# Fitting a helical minibinder to a PAS domain

A phenylalanine on one of the target's helices stands at the centre of this site, between a hydrophobic stretch of β-sheet and a loop rich in acidic residues. The target is a PAS domain-containing protein from Flavobacterium, and the sequence may cover just one domain. The binder is a three-helix miniprotein of 64 residues. All structures and outcomes here are predictions from a structural model, likely but unverified by experiment.

Target sequence: MDEFSGYFSDSDDSMESDDHTSLIKEEYFSKLIEFIPAAIYTCDSKGIITYYNRAATTFWSTKPEIGKDFYYKGLKTYTTDGILLPMNETPMAKVLKHARVFTDDLIIENTQGMRFCITSRPKPIFNTLGKLIGALNLCIDVSKYYKKDSN

Starting binder: SNFFYSLIFKTLAEIVLDIKDEASKKKGGRKKFKKAKKRVKELYRKAIKGDNEALELAFYLLFN

Each trial makes one or more swaps in the template, the best binder so far, and is compared with it.

## The faces of helices 1 and 3

Q: In trial 1, how does Asn52Asp change binding to the target?

A: It is predicted to leave binding as is, so the template stays. In helix 3, the binder's Asn52 rests against target Tyr28 and hydrogen-bonds to it through the backbone. Aspartate keeps the packing, loses that bond and forms a salt bridge with target Lys25. The exchange appears roughly even.

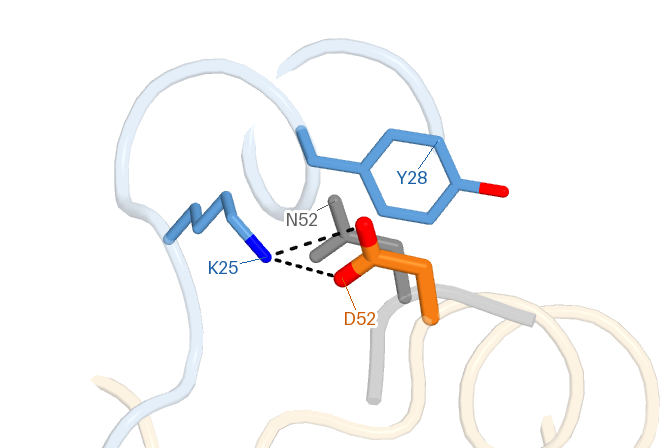
Asn52Asp beside target Lys25 and Tyr28, with the old side chain in gray, the new one in orange and target residues in blue. Each close-up shows one of several predicted models, with close polar atoms joined by dashes; the text goes by what most predictions agree on, which may be fewer bonds.

Q: After Ser6Val/Thr11Tyr/Leu55Trp in trial 2, does the binder hold the target more or less avidly?

A: Far less avidly, the model suggests, and the swaps are dropped. In the template, Ser6 only grazes target Ser22 and Ile24, Thr11 lies against target Lys123 and Leu136, and Leu55 meets target Tyr28, Phe29 and Leu32. Larger side chains could crowd these places, but the model cannot place this variant reliably, and no single swap can be blamed.

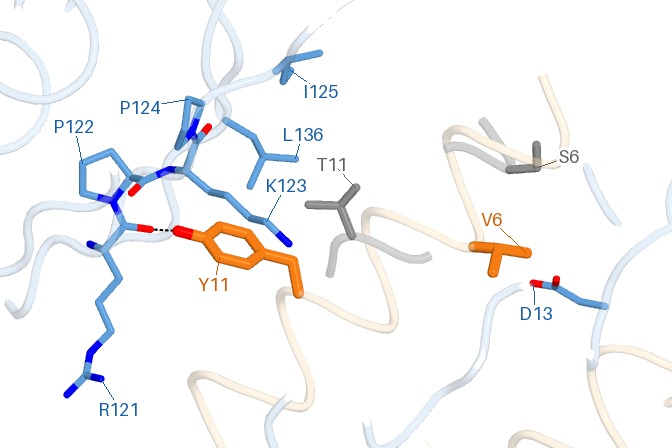
Thr11Tyr and Ser6Val, with target residues including Lys123, Ile125 and Leu136.

Q: In trial 3, how does Leu7Tyr/Lys10His/Phe63Leu look for binding?

A: Very poor: predicted binding deteriorates sharply, and the template stands. The binder's Leu7 normally touches target Ile125, its Lys10 brushes target Glu16, and its Phe63 covers target Ile36. The swaps reshape hydrophobic contacts and remove most of a positive charge near the acidic loop. With no trustworthy pose, their effects cannot be separated.

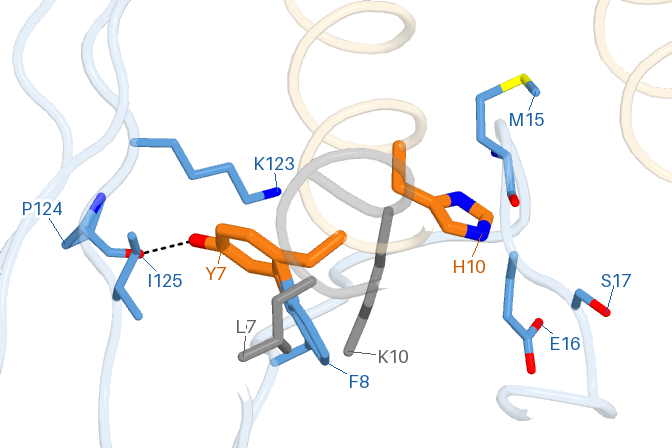
Leu7Tyr and Lys10His, with target residues including Met15, Glu16 and Ile125.

## Helix 2 and the polar contacts

Q: Which bin suits Ala47Gly in trial 4: stronger binder, weaker binder or no change?

A: Weaker binder, by prediction, so alanine stays. Ala47 in helix 2 only skims target Ile24, and glycine only skims target Lys25. Yet the binder shifts. Its Ile8 picks up target Ile33, but its Tyr5 loses a hydrogen bond to target Glu26, its Lys41 leaves target Met15, and its Ile48 loses a backbone hydrogen bond with target Leu23. Glycine tends to loosen helices, which may unsettle that neighbouring backbone contact.

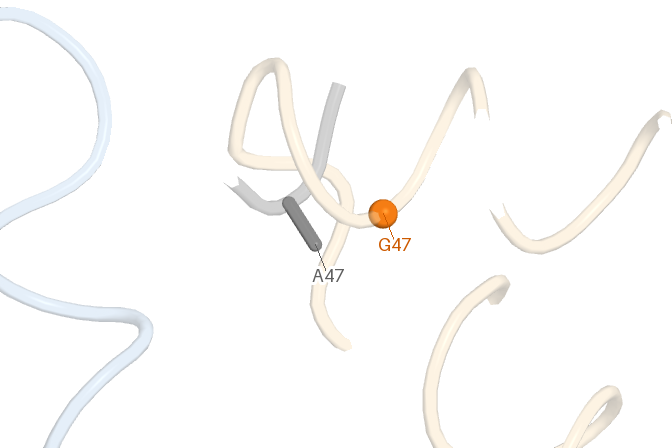
Ala47Gly, with no target residue near enough to be drawn.

Q: What does Tyr5Lys do to binding in trial 5?

A: It erodes predicted binding severely and is discarded. Tyr5 in helix 1 lies against target Glu26 and Phe29 and hydrogen-bonds to the glutamate. Lysine reaches both and makes a salt bridge with Glu26, but the pose moves, costing binder Lys41 its contact with target Met15 and binder Asn52 its bond to target Tyr28. A flexible charged chain probably cannot replace a broad ring beside the target's phenylalanine.

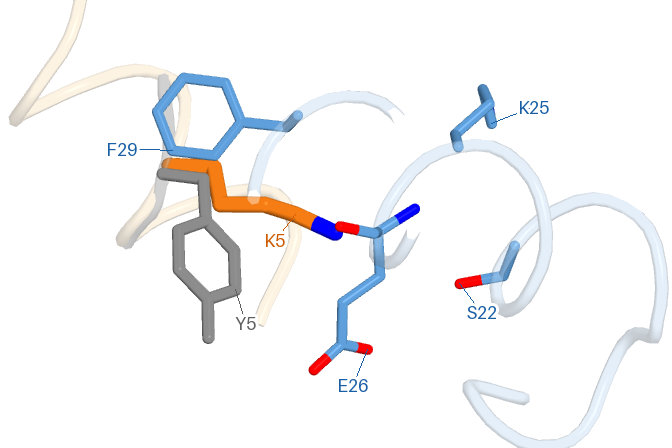
Tyr5Lys near target Glu26 and Phe29, with the old binder laid onto the new pose.

Q: Does Glu22Ile in trial 6 make the binder more or less avid?

A: Much less avid, it seems from the model, so glutamate remains. The binder's Glu22 forms a salt bridge with Arg121 on the target's sheet, whereas isoleucine finds no lasting partner. Further along helix 1, Ile8 loses target Thr42 and Glu14 stops packing against target Lys123. The charge pair may help hold the whole helix in register.

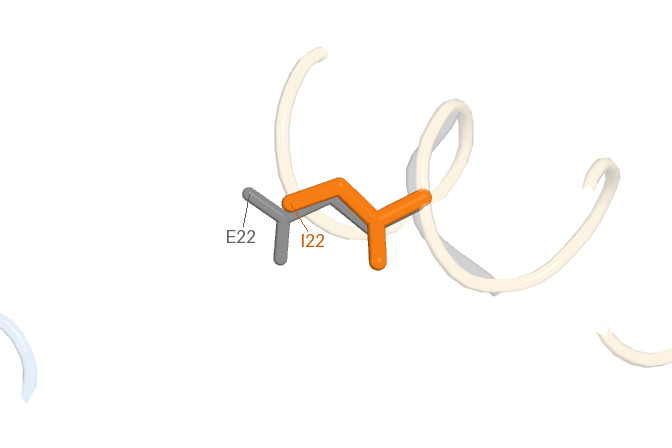
Glu22Ile, with the old binder laid onto the new pose and no target residue near enough to be drawn.

Q: How does Lys41Arg look in trial 7?

A: Unremarkable, with predicted binding unchanged and the template retained. Lys41 in helix 2 leans on target Met15, while arginine leans on target Phe8 instead. Both are long and positive, and this position seems to tolerate a change of partner.

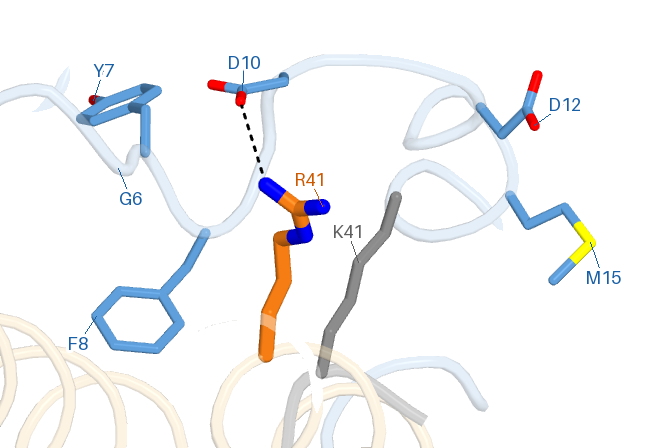
Lys41Arg, with target residues including Phe8, Asp12 and Met15.

## Helix 1 between sheet and loop

Q: Is Phe3Asn/Thr11Trp/Leu17Trp in trial 8 a stronger binder, a weaker one or neither?

A: A weaker one in the model, and it is set aside. Binder position 3 goes from packing on target His20 to grazing it and Asp19. Trp11 keeps threonine's partners, target Lys123 and Leu136, while position 17 trades a faint touch of target Tyr7 for packing on Met15. The pose shifts: binder Asp18 gains a salt bridge with target Arg121, but binder Ile8 leaves target Thr42, and binder Glu14 and Ile15 stop packing against target Lys123. Added bulk may displace the helix, though no swap is isolated.

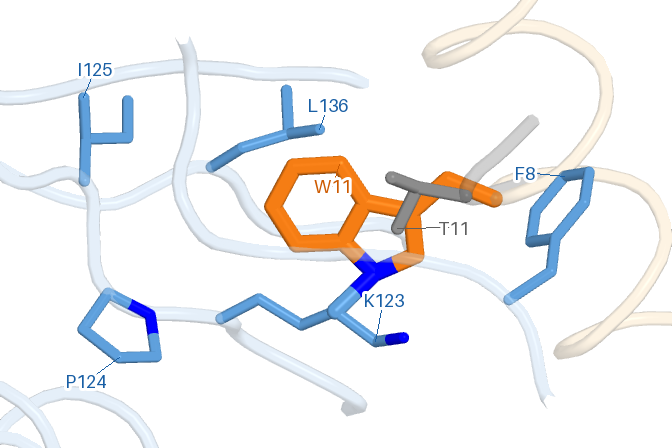
Thr11Trp, with target residues including Lys123, Ile125 and Leu136.

Q: In trial 9, how does Lys10Tyr affect binding?

A: It is predicted to erode binding badly, so lysine stays. The binder's Lys10 only brushes target Glu16, and the variant has no reliable pose, so contacts do not explain the drop. Positive charge may matter near the acidic loop, which would also fit the histidine in trial 3.

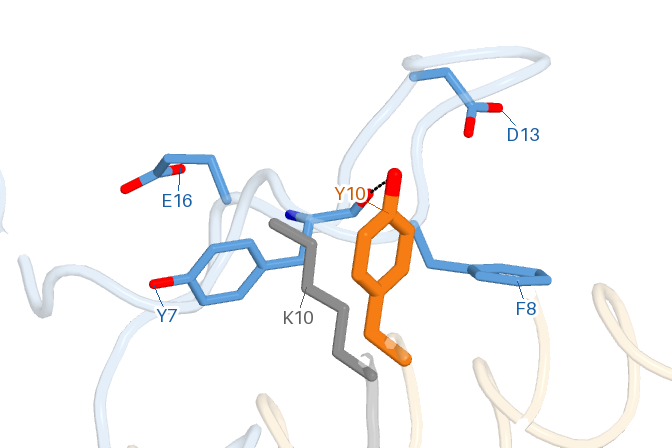
Lys10Tyr near target Tyr7, Phe8, Asp13 and Glu16.

## The binder's N-terminus and the interface rim

Q: After Asn2Ser in trial 10, is binding more or less avid?

A: More avid, the model indicates, and this becomes the template. The binder's Asn2 simply rests on target Ile24. Serine nestles against target Ser22, Leu23 and Ile24 and hydrogen-bonds with Ser22, including its backbone. A small polar side chain seems to let the helix tip approach the loop, outweighing the loss of binder Asn52's bond to target Tyr28.

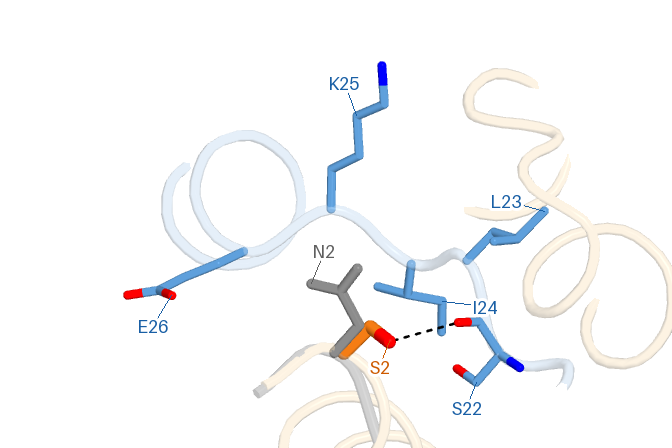
Asn2Ser beside target Ser22, Leu23 and Ile24.

Q: How does Lys41Leu look for binding in trial 11?

A: Unremarkable: computed binding holds level, and the swap is not kept. The binder's lysine touches target Met15, while leucine makes no consistent contact. As with arginine, losing that touch appears to cost little.

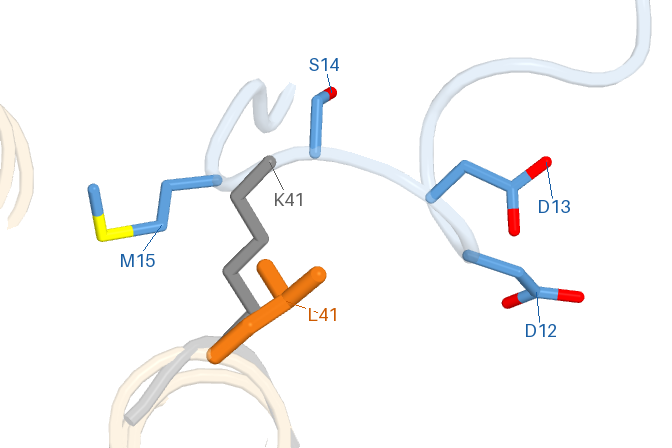
Lys41Leu near target Asp12, Asp13, Ser14 and Met15.

Q: In trial 12, which bin does Asn52Asp fall into on the Ser2 template: stronger, weaker or no change?

A: No predicted change, so asparagine stays. Both residues pack against target Tyr28, and aspartate again pairs with target Lys25. This time there is no hydrogen bond to lose, yet the bridge brings no gain, perhaps because water competes for the charges.

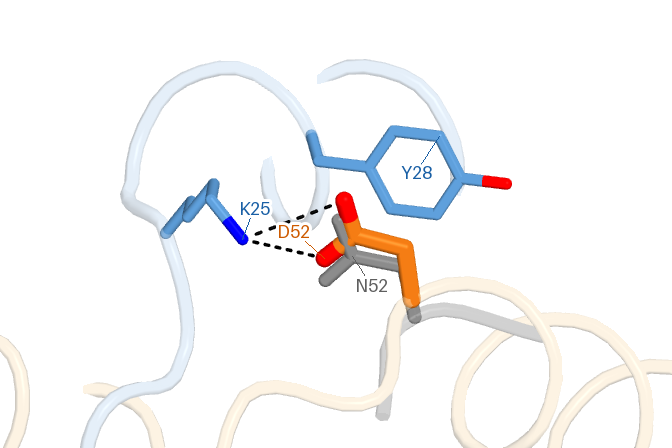
Asn52Asp beside target Lys25 and Tyr28.

Q: How does Phe3Glu change binding in trial 13?

A: It boosts predicted binding and joins the template. The binder's Phe3 now lies against target Ser17 and Asp19, whereas glutamate hardly reaches target Thr21 and Ser22. No new contact accounts for the gain. These polar surroundings may suit a ring poorly, and negative charge often stabilizes the start of a helix.

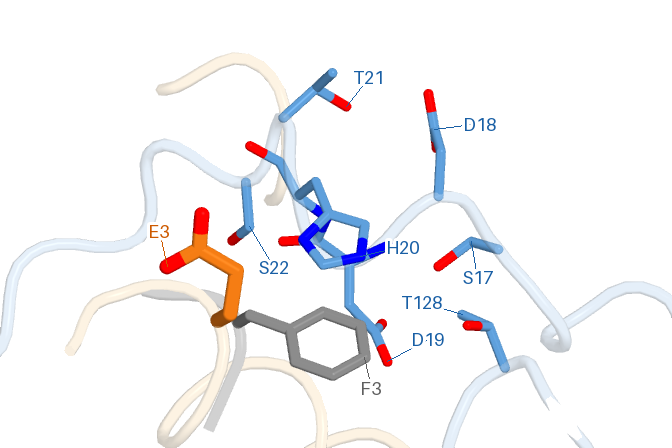
Phe3Glu, with target residues including Ser17, Asp19, Thr21 and Ser22.

## The hydrophobic centre and its borders

Q: With Ala13Thr/Lys41Leu/Phe59Ile in trial 14, does the binder bind more or less avidly?

A: More avidly, by prediction, and all three swaps enter the template. Neither Ala13 nor Lys41 has a steady partner in the preceding template. Now Thr13 meets target Met15, and Leu41 meets target Asp13 and Met15. In helix 3, Ile59 keeps target Phe29, Leu32 and Ile36 but gives up Ile33.

Elsewhere, binder Ser2 gains a hydrogen bond to target Ile24's backbone, binder Phe9 reaches that same isoleucine, and binder Lys10 forms a salt bridge with target Glu16. Enclosing the methionine may settle the loop, but credit belongs to the set, since Lys41Leu alone was neutral earlier.

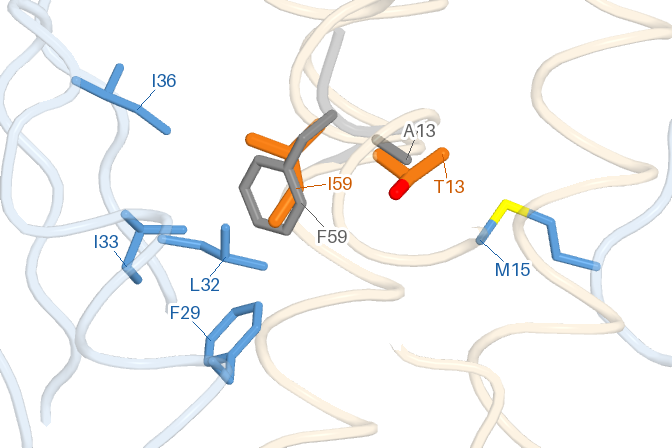
Phe59Ile and Ala13Thr, with target Met15, Phe29, Leu32, Ile33 and Ile36.

Q: How does Glu14Gln look in trial 15?

A: Very poor, with a steep fall in predicted binding, so glutamate is retained. The binder's Glu14 lies against target Met15 and Lys123 and forms a salt bridge with the lysine. Glutamine scarcely reaches Lys123, and helix 1 slides: its Phe4 leaves target Thr50, Tyr5 leaves target Tyr51, and Ile8 trades target Thr42 for Ile33. Since glutamate and glutamine are similar in shape, the charge is probably what matters.

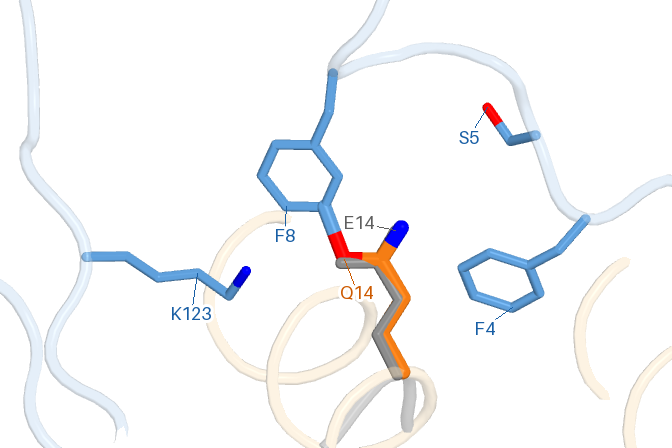
Glu14Gln near target Phe8 and Lys123, with the old binder laid onto the new pose.

Q: Does Ile8Val/Asp21Lys/Asn52Asp in trial 16 sort as stronger, weaker or unchanged?

A: Weaker, the model predicts, and the template stays. The binder's Ile8 spans target Phe29, Thr42, Tyr51 and Leu136, while the shorter valine keeps only Phe29 and Thr42. Binder position 21 has no steady contact either way, and Asp52 pairs with target Lys25 as before. Binder Tyr5 also loses target Tyr51, and binder Ile59 loses target Phe29. An underfilled centre is the likeliest cause, though Ile8Val is not tested alone.

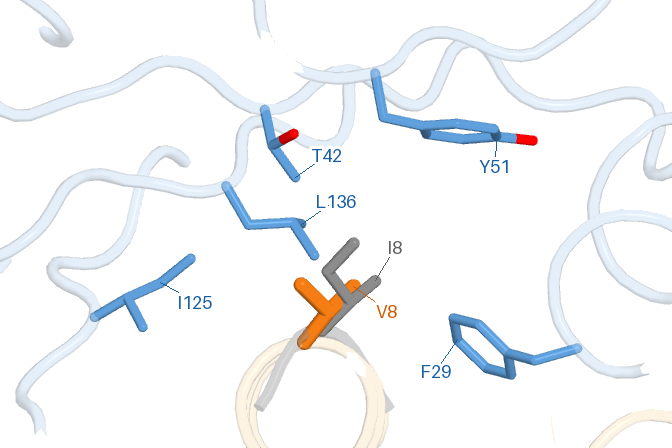
Ile8Val among target Phe29, Thr42, Tyr51, Ile125 and Leu136.

## The whole interface

The best design comes from trial 14 and carries Asn2Ser/Phe3Glu/Ala13Thr/Lys41Leu/Phe59Ile. It is predicted to bind far better than the start, with a confidently modelled interface.

Final binder: SSEFYSLIFKTLTEIVLDIKDEASKKKGGRKKFKKAKKRVLELYRKAIKGDNEALELAIYLLFN

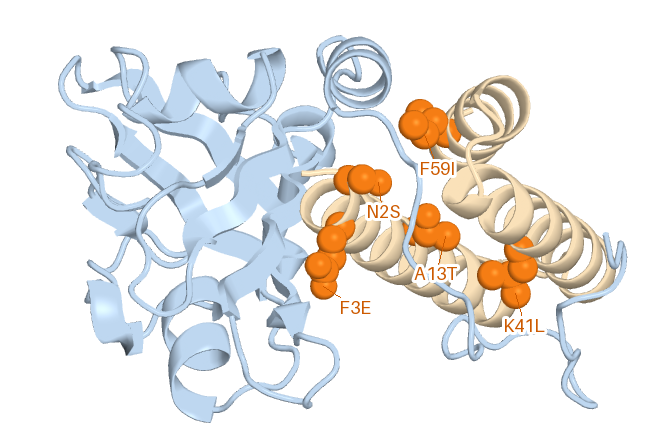
The final complex, with the target in pale blue, the binder in pale orange and side chains that differ from the start as orange spheres.

The predictions favor a well-filled hydrophobic centre around target Phe29, made by the binder's Tyr5, Ile8, Phe9, Leu55 and Ile59, with its Leu12 against the sheet. They favor acids at binder positions 14 and 22, facing target Lys123 and Arg121, and lysine at 10 near target Glu16. Along the target's loop, they favor a small hydrogen-bonding residue at binder position 2, glutamate over phenylalanine at 3 and, as part of a set, Thr13 and Leu41 around target Met15. Binder position 41 is otherwise tolerant, and 52 takes asparagine or aspartate.

The same predictions argue against removing either acid, replacing the ring at binder position 5 with lysine, or putting tyrosine at 10 or glycine at 47. Less certainly, they discourage shrinking Ile8 or adding several bulky rings to the binding face at once.